# A nanobody against a sand fly odorant binding protein

The starting design was a nanobody of 123 residues, set against a largely helical surface of an odorant binding protein from sand flies (Phlebotominae).

Target sequence: MKFTSAFFLFAFVTIATAITEEQKKKAQEHMQACSQEIGVSADKVANIRKGDFSNSDEKTQCFVDCFFKKVGFMNGDGAFQEKVAIEKLSQGDTDRRKVEQVVNKCKGEKGAGKCETAYKIYKCSYEARAELL

Starting nanobody: QVQLVESGGGLVQAGGSLRLSCAASGRTDDIDLMGWFRQAPGKERESVAAIFWFSGSTHYADSVKGRFTISRDNSKNTVYLQMNSLKPEDTAVYYCAAELRGEVLSFLGTLYWGQGTQVTVSS

The two are predicted to dock like this:
Amino acid sequence: MKFTSAFFLFAFVTIATAITEEQKKKAQEHMQACSQEIGVSADKVANIRKGDFSNSDEKTQCFVDCFFKKVGFMNGDGAFQEKVAIEKLSQGDTDRRKVEQVVNKCKGEKGAGKCETAYKIYKCSYEARAELL
Amino acid sequence: QVQLVESGGGLVQAGGSLRLSCAASGRTDDIDLMGWFRQAPGKERESVAAIFWFSGSTHYADSVKGRFTISRDNSKNTVYLQMNSLKPEDTAVYYCAAELRGEVLSFLGTLYWGQGTQVTVSS
Repeated sequence: MKFTSAFFLFAFVTIATAITEEQKKKAQEHMQACSQEIGVSADKVANIRKGDFSNSDEKTQCFVDCFFKKVGFMNGDGAFQEKVAIEKLSQGDTDRRKVEQVVNKCKGEKGAGKCETAYKIYKCSYEARAELL
Repeated sequence: QVQLVESGGGLVQAGGSLRLSCAASGRTDDIDLMGWFRQAPGKERESVAAIFWFSGSTHYADSVKGRFTISRDNSKNTVYLQMNSLKPEDTAVYYCAAELRGEVLSFLGTLYWGQGTQVTVSS
């Protein structure tokens, strides 16, 4: 069969059996919209996706806030939506227990405002993966 | 699809050293985090060490801190585990694991496992 490990993708898939190109495309559309709305460069977005947090400026932080709002992880007041994050990240083949551990570790991160709060939650969640591998 | 091949296991006396290697092949462009787990007979698989691919940041289980060192060679898509001052308690099958970068700022990516390599530490 032509399907590979792509059927066992992590939590952004609302379909438990396989990721669809439609769901991947929707998330990419949100990222593109946030890049345009915030005015952050593609290179800066790529850097935080690979865990390079060394040169993150306010636009990069606000990009994360924008994206988290579009997917429902943050509300308009800058409050992290723990239950939404657990539900959406636990779909498909993702280990719900690991999702809960990452969220519980990182949900309390706070910054100077909404943008930095979203950024700190993302950074914490990214780094927590090494402890929970 | 990513394939992981471990090597370097074997039999060693207590106090000795071994170096494990794990070579990744296939769809390796998105590898984000690699690490080692181990499973002793009758025990659950436990995390040993992990390294973030681009930053080089490392994490270790308390039981191996100061004795084991994880490192990487990005040009060969390979991670290493230097195991020093080995104890009989380190006897286990050691598994390499790789996590691909999560799409769209997700916290978790797809996790791949190697077949494992046996490490036996005799007293």

All structures and binding outcomes here were computed, not measured in the lab. Residues are numbered sequentially along each chain, without an antibody numbering scheme.

The nanobody's third binding loop, CDR3, placed V104, L105, F107 and L108 among hydrophobic target residues, including F67, F68, L89, V99 and Y122. CDR1 and CDR2 covered the target's C-terminal stretch, from Y126 to L133. There, two binder acids, D32 and E99, formed salt bridges with target R129. Each candidate was made from the best design so far, called the reference, and compared with it.

## The tip of CDR3

L105P+S106G probably made no difference to binding, according to the prediction. Proline kept most of the leucine's target partners, trading F63 for M31. Glycine, replacing a serine that only grazed the target, made backbone hydrogen bonds to target S125 and Y126. The pose shifted, however, and binder F107 lost its contact with target Y122 and its backbone hydrogen bond to R129. Gains and losses may have cancelled, and the starting design remained the reference.

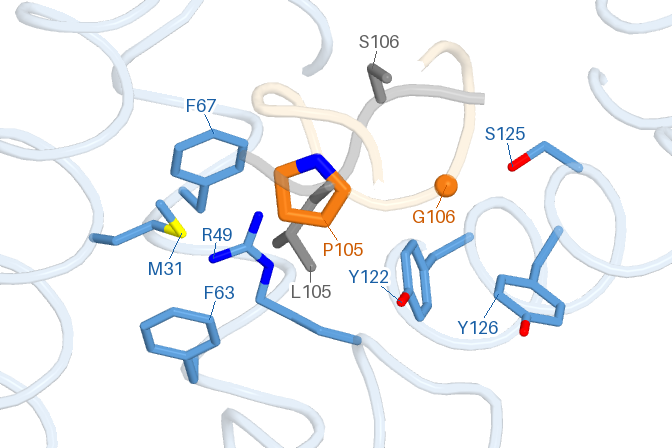
L105P+S106G near target F67, Y122, S125 and Y126, with old side chains gray, new ones orange and target residues blue. The close-ups each come from a single predicted structure, whose polar contacts are dashed; the text counts only contacts that most of the models share.

For the L108F variant, predicted affinity rose relative to the reference. Leucine had rested against target V99 alone, whereas phenylalanine also reached T94, K98, V102 and R129. The broad ring presumably filled space that leucine had left open, and even lysine and arginine offer a ring some nonpolar surface along their stems. This candidate became the reference.

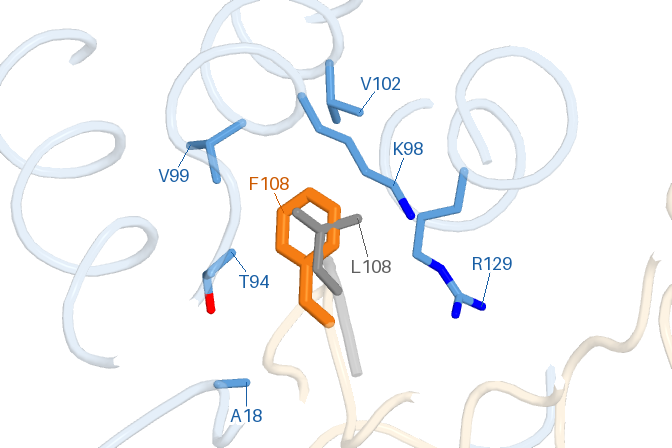
L108F among target T94, K98, V99, V102 and R129.

L105Y+S106P seemed to enhance affinity in the model. Position 105 left target I48, F63 and Y122 for V71, F73, K88 and L89, while keeping F67. Proline at 106 met target R49 and Y122, covering some of the vacated surface. Because proline restricts the backbone, it may also have steadied the loop. Both changes were carried forward, although their separate contributions were unknown.

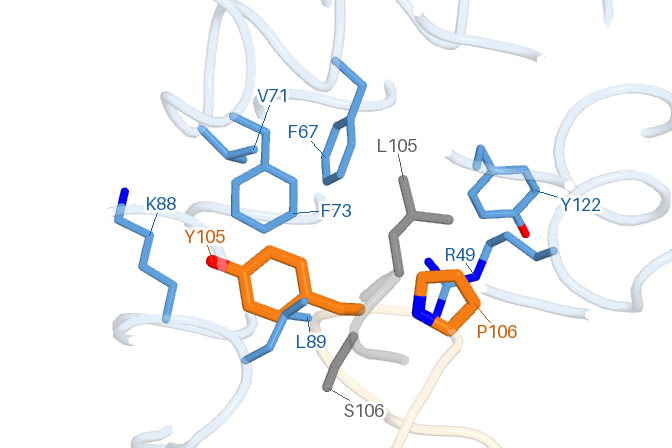
L105Y+S106P near target R49, F73, L89 and Y122, with the old binder laid onto the new pose.

In simulations of the complex, the Y105R variant was predicted to bind less favorably than the reference. Arginine hydrogen-bonded to target T94 and the backbone of L89 and Q91, but gave up the tyrosine's contacts with F67, V71, F73 and K88. Binder P106 also came away from target R49 and Y122. The new polar bonds apparently could not repay the lost hydrophobic contact, and tyrosine stayed.

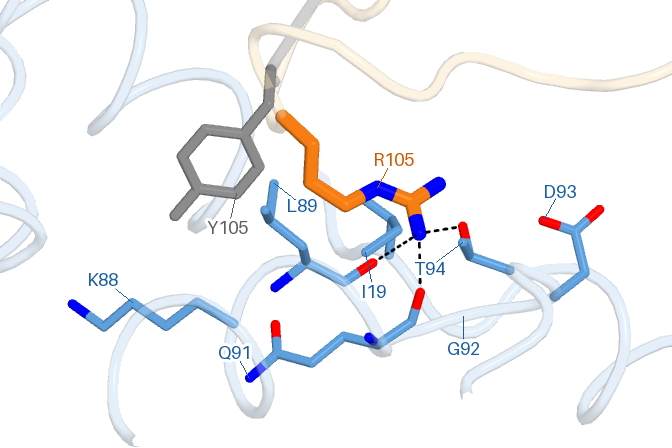
Y105R beside target K88, L89, Q91 and T94.

## Around the target's C-terminal helix and R49

F52W, in CDR2, was predicted to impair binding. Phenylalanine had lain against target Y126, E127 and A130, and tryptophan exchanged E127 for R129. The larger ring may have fitted less comfortably against this helix, though the contacts alone did not show why. The change was dropped.

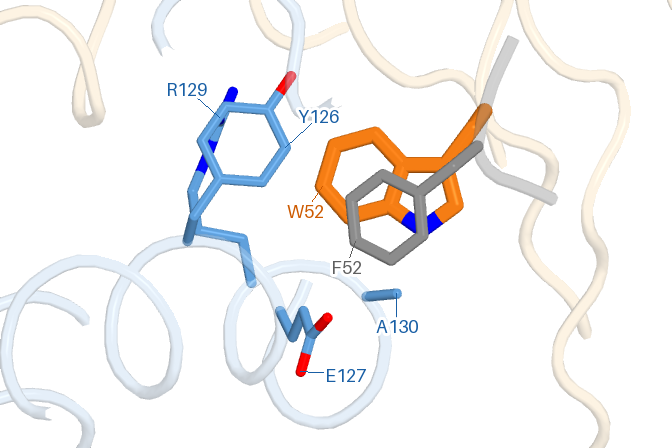
F52W against target Y126, E127, R129 and A130.

For the E99Y variant, in CDR3, computed affinity fell. Glutamate had formed salt bridges with target K98 and R129, while the neutral tyrosine touched only L133. Binder F108 also lost contact with target R129. Leaving those positive charges without this acidic partner was the likely cost, so E99 was retained.

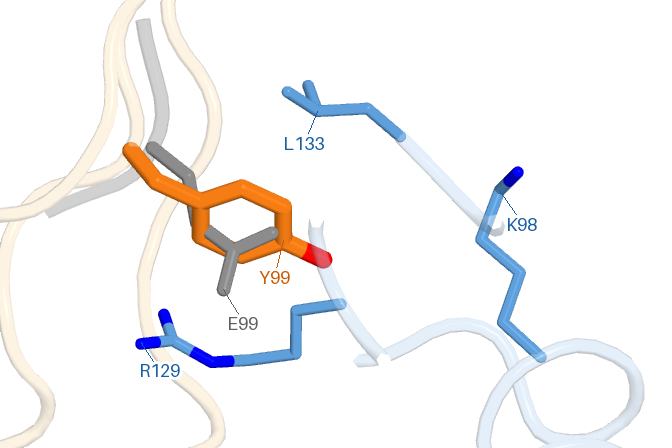
E99Y near target K98, R129 and L133.

G102D, further along CDR3, appeared to diminish modelled affinity. The backbone hydrogen bond to target R49 survived, but aspartate formed no salt bridge with that arginine. Elsewhere, binder Y105 lost contact with target F67. An unpaired charge may have been unwelcome here, but the contacts gave no clear explanation. The reference was unchanged.

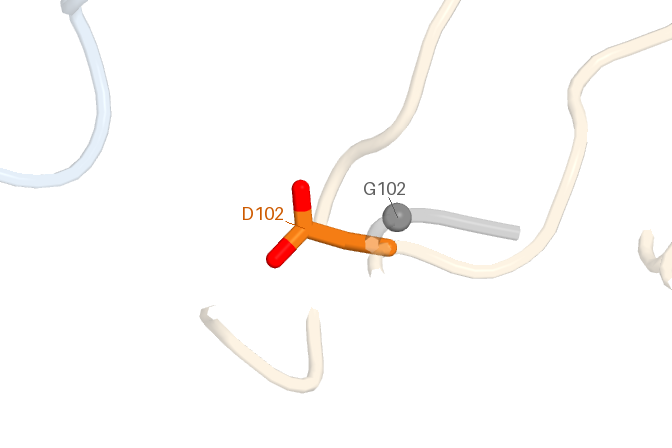
G102D, with no target residue close enough to be drawn.

In the simulated complex, the CDR1 variant D32Y had less favorable predicted binding than the reference. Tyrosine still leaned on target Y126, but lacked the aspartate's hydrogen bond to it and the salt bridge with R129. As at binder position 99, an aromatic ring seemed a poor substitute for an acid facing this arginine. D32 stayed.

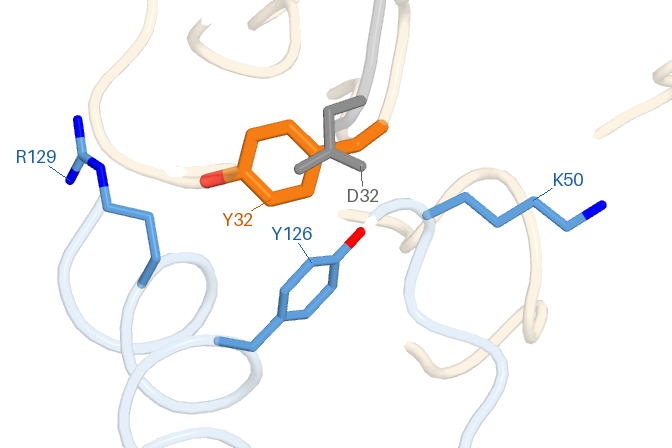
D32Y near target K50, Y126 and R129.

S57K+G102S probably improved binding, as judged by the prediction. In CDR2, S57 had had no steady partner, whereas lysine reached target E127 and formed a salt bridge. Serine at 102 preserved the backbone hydrogen bond to target R49, and binder R101 gained contact with the same residue. The new charge pair was a plausible cause, but neither change was tested alone. Both entered the reference.

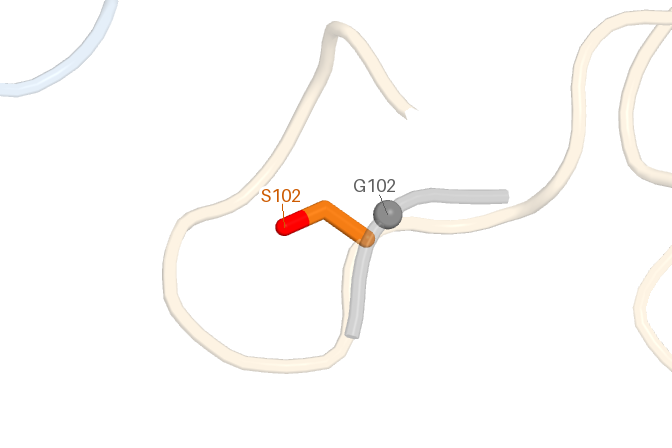
G102S, with no target residue near enough to appear.

## CDR2 and the edges of the interface

With F52L, predicted affinity for the target rose. Leucine touched the same target residues as phenylalanine: Y126, E127 and A130. Elsewhere, binder D32 settled against target R129, binder A50 reached target L133, and binder R101 hydrogen-bonded to the backbone of target R49. Taken with the tryptophan result, this suggested that a smaller hydrophobic side chain let the surrounding interface seat better. L52 was carried forward.

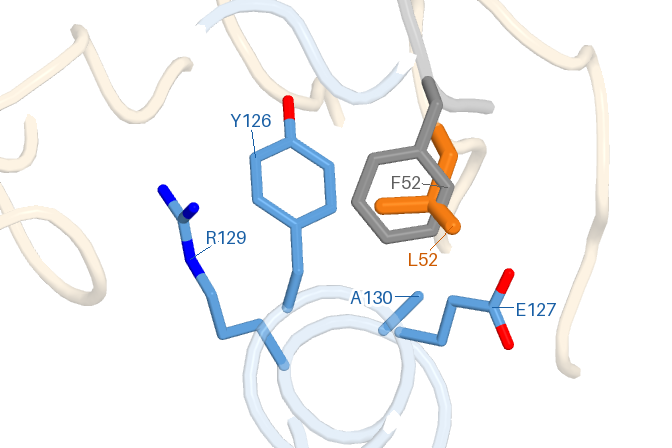
F52L against target Y126, E127, R129 and A130.

F54D+V104T seemed to diminish affinity in the model. Binder F54 had covered target K50 and D52. Aspartate gained a salt bridge with the first but sat close to the negative charge of the second. In CDR3, the more polar threonine kept target Q23 and K24 but lost the valine's contacts with I19 and A27. Repulsion, reduced nonpolar contact or both could have been responsible, and the pair was discarded.

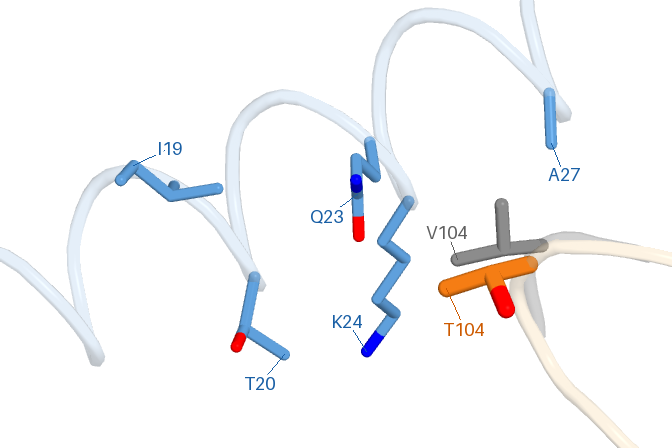
V104T beside target I19, Q23, K24 and A27.

In simulations, the CDR3 variant E103Y was computed to bind less favorably than the reference. Both side chains lay along target K24, but only glutamate could form a salt bridge with it. Neighboring binder V104 also lost touch with target I19. Charge pairing apparently mattered more here than added surface, so glutamate remained.

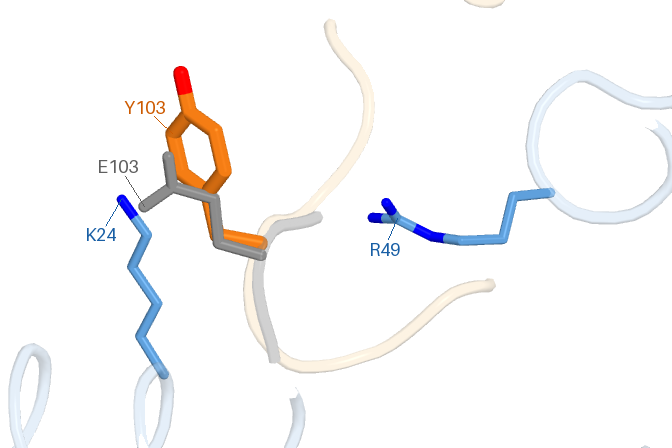
E103Y near target K24 and R49.

L33F+T110N was expected, from the modelling, to impair binding. In CDR1, phenylalanine added target A130 and L133 to the leucine's contact with R129. In CDR3, asparagine only brushed target D93, as threonine had, and binder V104 lost target I19. These contacts did not readily explain the result, a reminder that touching more residues need not mean fitting better. Neither change was kept.

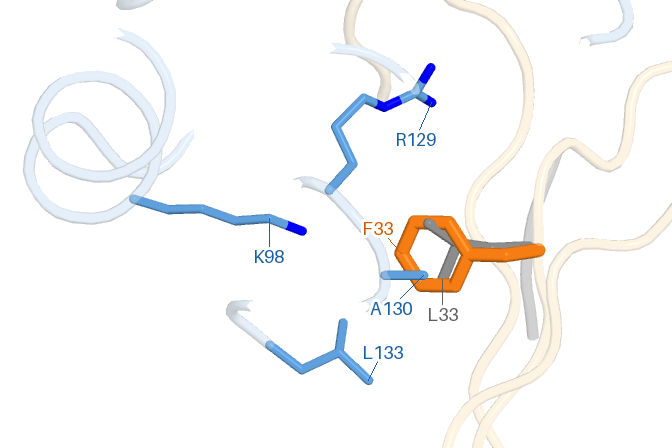
L33F near target K98, R129, A130 and L133.

## The CDR3 tip and its flanks

For the F107I+L111T variant, computed affinity rose. Isoleucine kept target L89, Y122 and S125 and nestled against Y126 and R129, giving up F68, F73 and the backbone hydrogen bond to R129. Binder E99 lost its salt bridge with target K98. T111 lay just within reach of target D93, whereas leucine had made no steady contact. The compact isoleucine may have suited the helix face, but the gain belonged to the pair, which joined the reference.

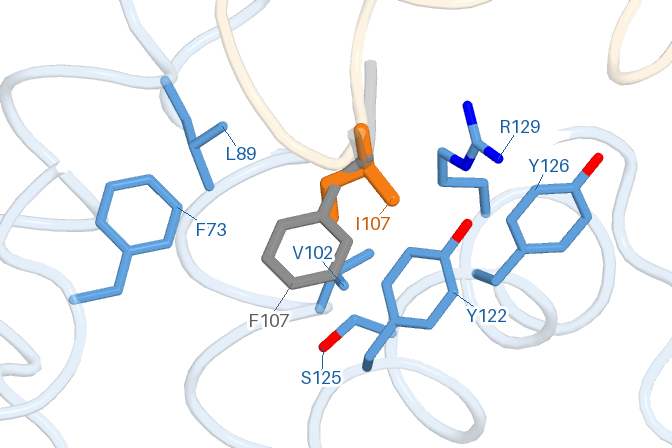
F107I among target F73, L89, Y122, S125, Y126 and R129.

I107F+F108W appeared to reduce predicted affinity. Phenylalanine at 107 recovered its earlier contacts, including target F68 and F73. Tryptophan at 108 kept target T94, V99, V102 and R129 but lost L89 and K98. Enlarging two neighbors may have crowded the site, although either change alone could have carried the penalty. The reference kept I107 and F108.

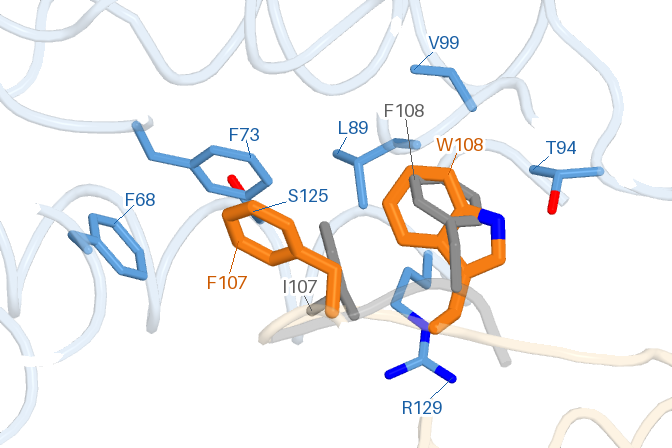
I107F+F108W among target F68, F73, L89, V99 and R129.

In the modelled complex, the R101L variant was predicted to bind less favorably than the reference. Arginine had stretched along target R49 and K50 and hydrogen-bonded to the R49 backbone, while leucine touched only K50. Despite the positive charges nearby, arginine seemed useful for its reach and its ability to donate a hydrogen bond. It was retained.

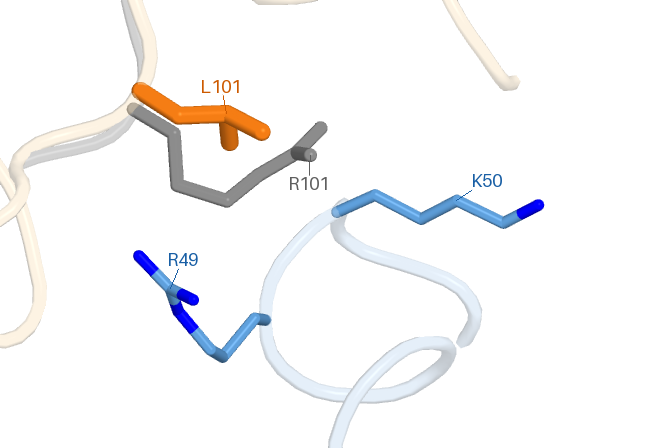
R101L beside target R49 and K50.

Y105W+G109S probably impaired binding, according to the computation. Tryptophan left the tyrosine's patch of target V71, F73, K88 and L89 for M31, I48, R49, F63, F67 and Y122, roughly where the original leucine had sat. It hydrogen-bonded to target Y122, and the new serine did so to R129, but binder I107 lost target Y122 and Y126. The relocated ring may have disturbed the rest of the loop, though the serine's part could not be separated. The pair was dropped.

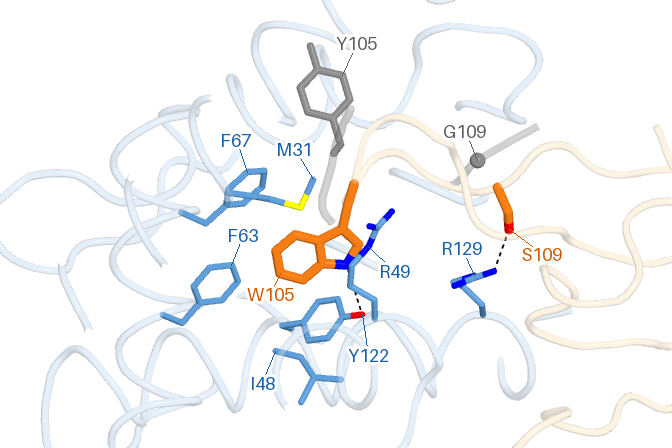
Y105W+G109S near target M31, I48, F63, F67, Y122 and R129.

## What this target wants from a binder

The best design was the reference established by F107I+L111T. It carried F52L+S57K+G102S+L105Y+S106P+F107I+L108F+L111T and was predicted to bind far better than the start, with a confidently modelled interface.

Final nanobody: QVQLVESGGGLVQAGGSLRLSCAASGRTDDIDLMGWFRQAPGKERESVAAILWFSGKTHYADSVKGRFTISRDNSKNTVYLQMNSLKPEDTAVYYCAAELRSEVYPIFGTTYWGQGTQVTVSS

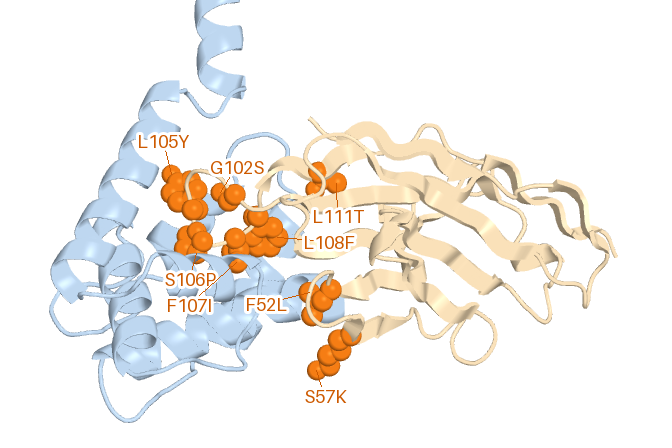
The whole final complex, with the target pale blue, the binder pale orange and side chains that differ from the start as orange spheres.

The predictions favored a hydrophobic CDR3 tip with side chains sized to their sites. Binder Y105 covered target V71, F73, K88 and L89, with P106 against F67, F68, F73 and Y122. Binder I107 followed the target helix from Y122 to R129, and F108 filled the space by target V99 and V102. Phenylalanine at 108 was supported by a single change, while the other three arrived in paired changes.

Around that core, the predictions favored matched polar partners: acids at binder positions 32 and 99 for target R129, an acid at 103 for target K24, and arginine at 101 for the backbone of target R49. In CDR2, they preferred leucine at 52 to either aromatic ring tried. Binder K57 and S102 were favored together, with the lysine finally pairing with target E131 instead of E127.

The predictions argued against trading salt-bridging acids for tyrosine, placing arginine at binder position 105 or aspartate at 102, and enlarging position 52. With less certainty, because the changes came in pairs, they also discouraged extra bulk at 33, tryptophan at 105 or 108, and polar replacements for binder F54 and V104.